Designing a minibinder against a cyanobacterial DUF2267 protein

The target is a DUF2267 domain-containing protein from Cyanobacteriota.

Target sequence: MKYDEFIKHVQTVAQMDSREDAQRATQATLETIRERIVGNEAKDLASQLPQQFSEYLRGREGEDGQPFSMEEFLQRVSAKEQVEPTVAANHVRAVFAVLQNAVTPGEFTDFKANFSDDYIDLFATGSNLGASAAS

The starting design is a helical minibinder of 68 residues: QPLTSKEKFDIALEVAEEKDPELAEKVKARFKGAKNFDWFAILIMFAKKHGNEESTKFYRAVEKRKAQ

Predicted structure:
Amino acid sequence: MKYDEFIKHVQTVAQMDSREDAQRATQATLETIRERIVGNEAKDLASQLPQQFSEYLRGREGEDGQPFSMEEFLQRVSAKEQVEPTVAANHVRAVFAVLQNAVTPGEFTDFKANFSDDYIDLFATGSNLGASAAS
Amino acid sequence: QPLTSKEKFDIALEVAEEKDPELAEKVKARFKGAKNFDWFAILIMFAKKHGNEESTKFYRAVEKRKAQ
């Protein structure tokens, strides 16, 4: 999936008014993923994404990441985007749905395995974008 | 002293019971026997049903109650 296609899908899934907002949501979410997950796994994720996202995900190779909760994840995204936490939750769910369609099923399984059970609501089952793109 | 994850969850559930008792029953059923309690799970469930504007009001109501 190319950069422009990824951003357009995020904008569509989150029902965002502007492409700039979708770019900001994507950056904030990917940067927070980099902080949260094993650094080598963030590198692996980045290898299947548009190269423009490498600066958001790479640079933590060999590091374990910070094992913070879903609450903290969403507060970090909220702060980076400068939006209310409920808006950040909607954006993160959109980015995660687009990620599922942008990478191989094996890579998404590995990505998802970094997260504790409290994160389950960020992983939508039956995403409209996922249903149309992956199937 | 900071609230525990469970204390925050219980506060959020109380607010959810006031605003949408049907949703609150689904939360109780889902978290019966759970080991991990993150009140943002309730926030996301609320947002899926009611949309972002109402979920922001819910979030703020929970934060106010947590602060006492």

The site on the target is mostly helical. It offers nonpolar surface at Met70, Leu74, Pro85, Val87 and Ala89, and polar groups at Gln75 and Thr86. Its charges are mainly negative, from Glu71, Glu84, Asp117, Asp118 and Asp121, with Arg93 the positive exception.

Every structure and binding effect described here is computed, not measured. Each candidate adds one binder mutation to the working design, the best design up to that point, and is compared with it.

1. The L43Y candidate's predicted affinity for the target is far lower than that of the starting design. Leu43, in binder helix 3, rests against the target's Thr86, whereas with tyrosine the binder cannot be placed reliably. A likely reading is that a rigid ring with a hydroxyl at its tip does not fit the space that leucine fills. Leucine stays.

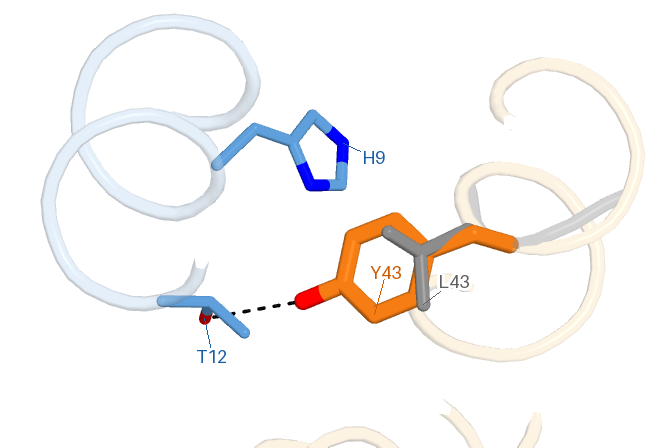
L43Y with target His9 and Thr12, the previous binder overlaid on the candidate; in the close-ups the old side chain is gray, the new one orange and target residues blue. The close-ups each come from a single predicted structure, whose polar contacts are dashed; the discussion ignores those that don't recur across predictions.

2. Relative to the working design, W39Y makes the modelled interaction weaker. Trp39, also in binder helix 3, forms a hydrogen bond with target Glu71, and the tyrosine version has no dependable binding geometry. Tyrosine can donate a hydrogen bond too, so the preference for tryptophan may reflect where its larger ring holds the donor. The mutation is dropped.

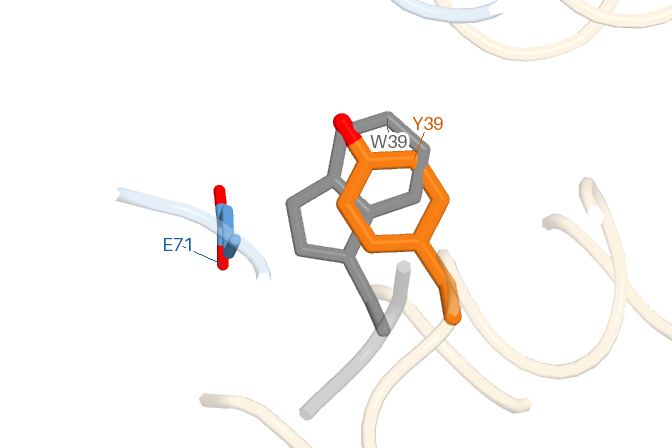
W39Y beside target Glu71.

3. Against the target, the D38K candidate is predicted to perform worse than the working design. Asp38, in a binder loop, lies against target Met70 and Glu71 and accepts hydrogen bonds from their backbone, despite the nearby negative charges of Glu71 and Asp118. Lysine would complement those charges, yet its complex is uncertain. The backbone bonds, which a lysine side chain cannot accept, probably outweigh the repulsion, and aspartate is kept.

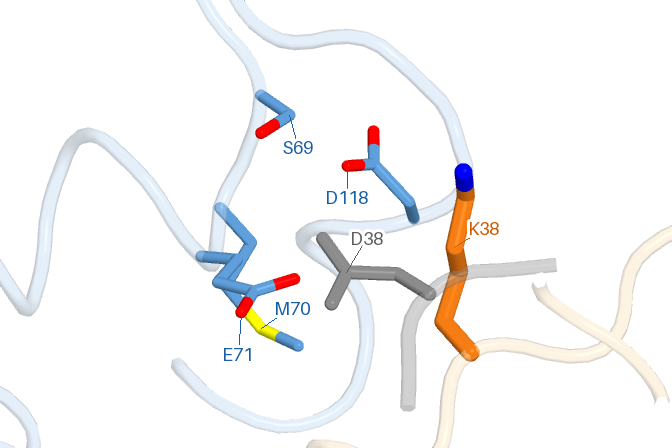
D38K with target Ser69, Met70, Glu71 and Asp118.

4. Judged against the working design, I44D confers diminished binding in the prediction. Ile44 in binder helix 3 sits against target Met70 and Asp121, and with aspartate no trustworthy arrangement emerges. The mutation plausibly removes nonpolar cover from the methionine while bringing one carboxylate near another. Isoleucine remains.

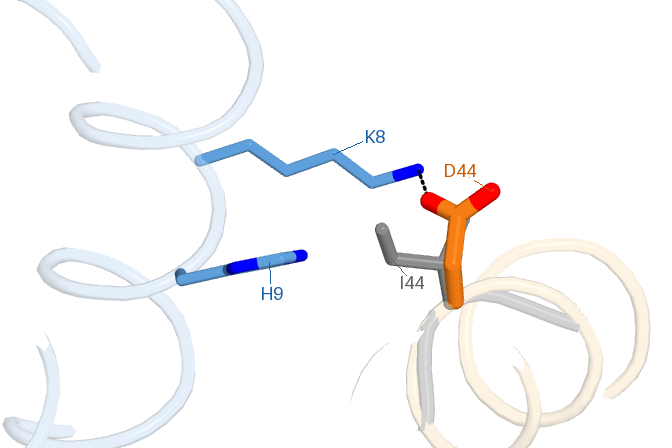
I44D with target Lys8 and His9, the previous binder overlaid on the candidate.

5. Next to the working design, the K48Q candidate is expected to bind about equally well. Lys48 in binder helix 3 presses against target Arg93, placing positive charges together. Neutral glutamine only grazes that arginine, and binder Asp38 loses its hydrogen bond to the backbone of target Met70. Relief from repulsion may be offset by the lost contact, and the working design is unchanged.

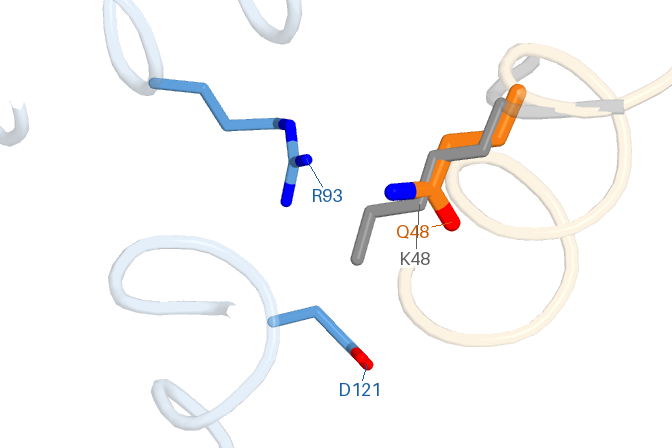
K48Q with target Arg93 and Asp121.

6. The Y59S candidate's computed affinity is lower than the working design's. Tyr59 in binder helix 4 hydrogen-bonds to target Gln75 and lies against Pro85, a common pairing of an aromatic ring with proline. Serine leaves the binder's placement in doubt. It keeps a hydroxyl but is presumably too short to reach either partner, and tyrosine is retained.

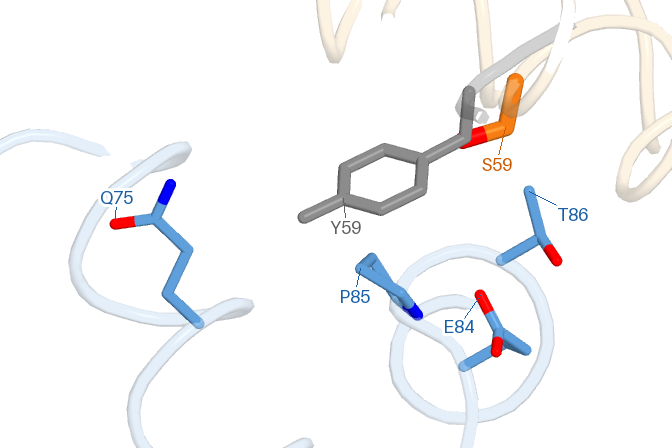
Y59S with target Gln75, Glu84, Pro85 and Thr86.

7. Relative to the working design, R30E weakens the predicted interaction. Arg30 reaches from binder helix 2 to form a salt bridge with target Asp121. The glutamate model is too uncertain to read contacts from, but reversing the charge would be expected to turn that attraction into repulsion. Arginine stays.

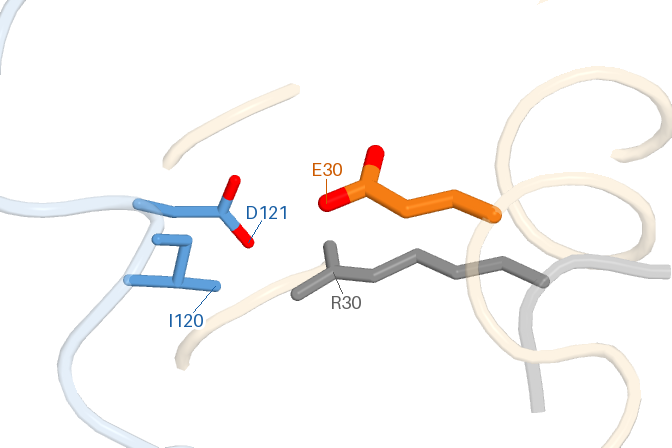
R30E with target Ile120 and Asp121.

8. Against the target, the N52T candidate performs far better in the prediction than the working design. Asn52 in binder helix 4 brushes target Thr86 and Asn90, while threonine brushes Thr86 and Val87. Its methyl group may suit the nonpolar valine, although such light contacts do not explain so large a gain. N52T is carried forward into the working design.

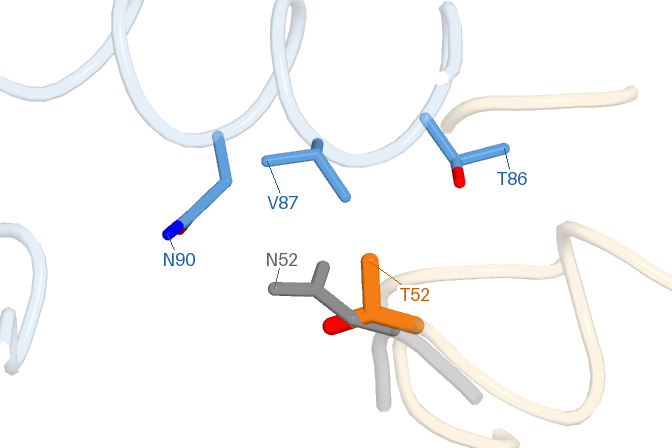
N52T with target Thr86, Val87 and Asn90.

9. Judged against the new working design, T56I greatly diminishes predicted binding. Thr56 in binder helix 4 touches target Glu84 and forms a hydrogen bond with Thr86. Isoleucine contacts both residues, but the hydrogen bond is gone. Since both side chains branch at the same carbon, the loss points to the missing hydroxyl, perhaps compounded by extra bulk. Threonine is kept.

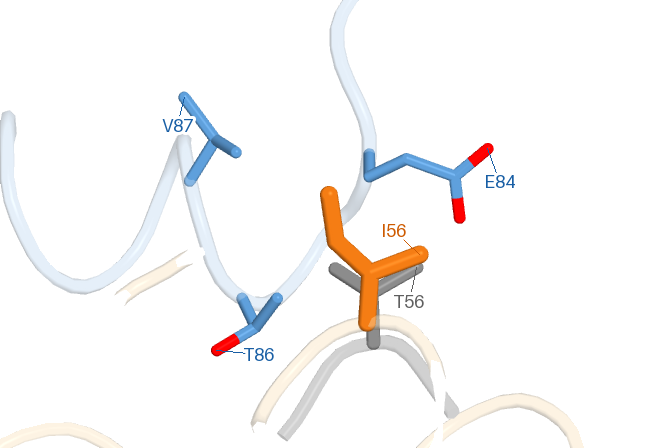
T56I with target Glu84, Thr86 and Val87.

10. Next to the working design, the F40A candidate is predicted to bind worse. Phe40 in binder helix 3 nestles among target Glu71, Leu74, Gln75 and Pro85, whereas alanine reaches only Met70 and Glu71. A methyl group apparently cannot replace the ring's coverage of the nonpolar leucine and proline. The mutation is set aside.

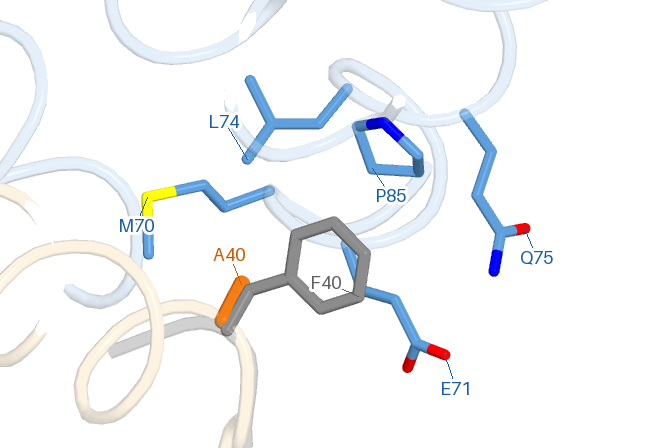
F40A with target Met70, Glu71, Leu74, Gln75 and Pro85.

11. The V15I candidate's modelled affinity is lower than that of the working design. Neither valine nor isoleucine at this position in binder helix 1 makes lasting contact with the target, so the interface offers no explanation. The extra carbon might disturb the binder's own packing. Valine remains.

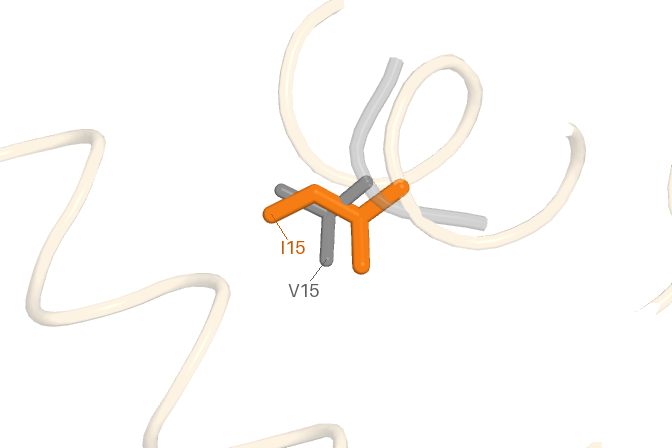
V15I, with no target residue near enough to be drawn.

12. Relative to the working design, K48D makes the computed interaction far stronger. In the current model, binder Lys48 only skims target Arg93 and Asp121, while aspartate forms a salt bridge with Arg93. Recall that glutamine here made little difference to the starting design. Together, these candidates suggest that the gain comes from supplying an opposite charge, beyond simply removing a like one. K48D joins N52T in the working design.

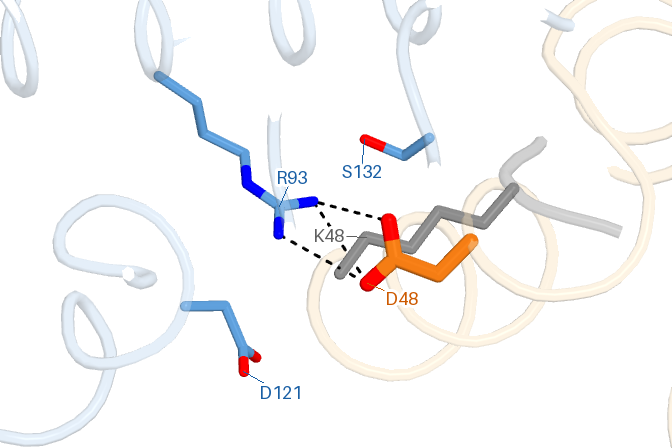
K48D with target Arg93, Asp121 and Ser132.

13. Against the target, the S55L candidate is expected to perform far worse than the working design. Ser55 in binder helix 4 lies directly against target Thr86, and leucine yields no convincing complex. The helix probably approaches too closely here to admit a large side chain. Leucine is not adopted.

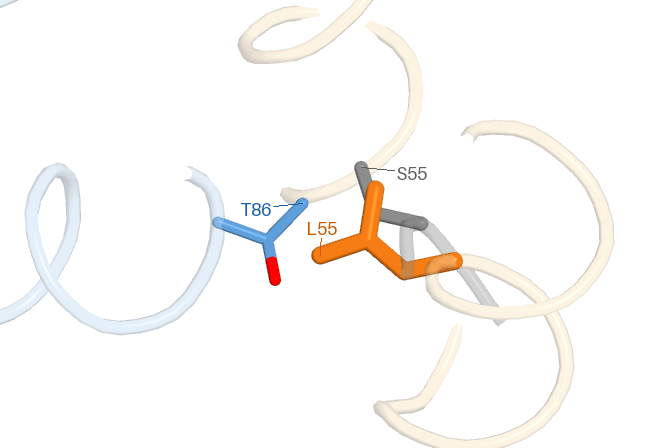
S55L with target Thr86.

14. Judged against the working design, N36H confers essentially no change in predicted binding. Asn36 lies in a binder loop and makes only glancing contact with target Asp117, as does histidine. Elsewhere, binder Thr52 loses its packing against target Val87, with no evident net cost. This loop position seems peripheral, and asparagine stays.

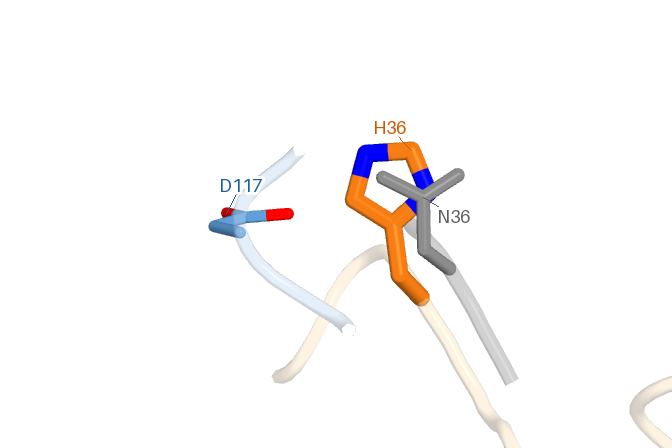
N36H with target Asp117.

15. Next to the working design, the S55G candidate is predicted to bind better. Where the binder's serine rests against target Thr86, glycine hydrogen-bonds to that residue through its own backbone, and the backbone of neighbouring binder Thr56 gains a bond to it as well. Removing the side chain seems to let the helix settle closer, which also fits the result with leucine. S55G is carried forward.

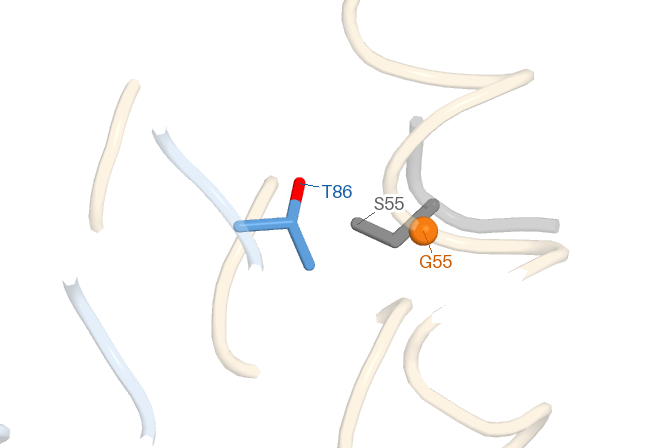
S55G with target Thr86.

16. The F40K candidate's predicted affinity is far lower than the working design's. Binder Phe40 covers target Glu71, Leu74, Gln75 and Pro85, and with lysine the binding mode is unresolved. Although lysine could in principle pair with the glutamate, this result and the alanine one both suggest that the patch needs a broad nonpolar side chain. Phenylalanine is retained.

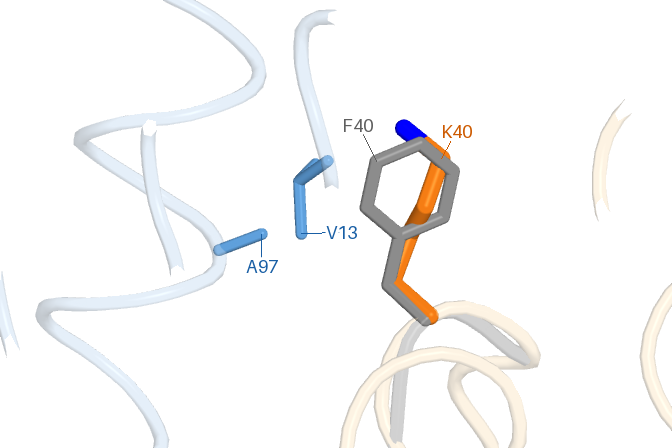
F40K with target Val13 and Ala97, the previous binder overlaid on the candidate.

The best design overall is candidate 15, which combines K48D, N52T and S55G. Its predicted binding is far better than the starting design's, and its interface is modelled with confidence.

Final sequence: QPLTSKEKFDIALEVAEEKDPELAEKVKARFKGAKNFDWFAILIMFADKHGTEEGTKFYRAVEKRKAQ

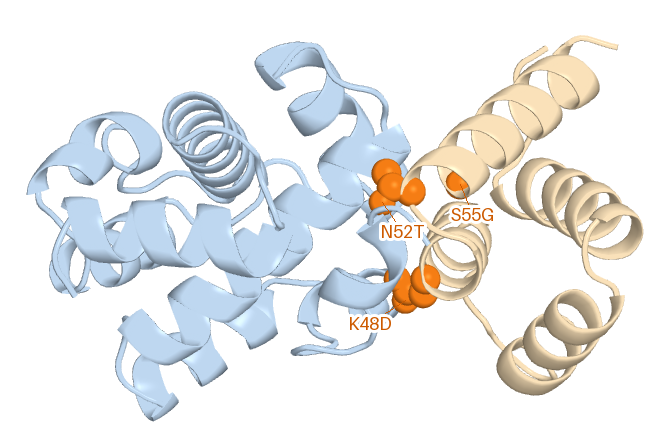
The whole final complex, with the target pale blue, the binder pale orange and the side chains that differ from the start as orange spheres.

The predictions favor an interface carried mainly by binder helices 3 and 4. On helix 3, they favor a large nonpolar ring at position 40 over target Leu74 and Pro85, isoleucine at 44 against Met70 and Ala89, and tryptophan at 39 bonding to Glu71. Leucine is preferred to tyrosine at binder position 43, although it is not among the main contacts of the final model.

On helix 4, they favor small residues around target Thr86: threonine at binder position 52, glycine at 55 and threonine at 56. Further along, binder Tyr59 supplies a ring to cover target Pro85.

Charge is best matched locally, even on this acidic site. In the final model, binder Arg30 pairs with target Asp121 and binder Asp48 with target Arg93. Binder Lys8 and Arg60 pair with target Glu71 and Glu84, respectively, though no candidate tests them. Binder Asp38 is favored over lysine despite its acidic neighbours, apparently for its bonds to the target backbone.

In the binder, the predictions argue against added bulk at 43 or 55, charge at 40 or 44, a short side chain at 40 or 59, an acid at 30, and a larger, nonpolar replacement for threonine at 56.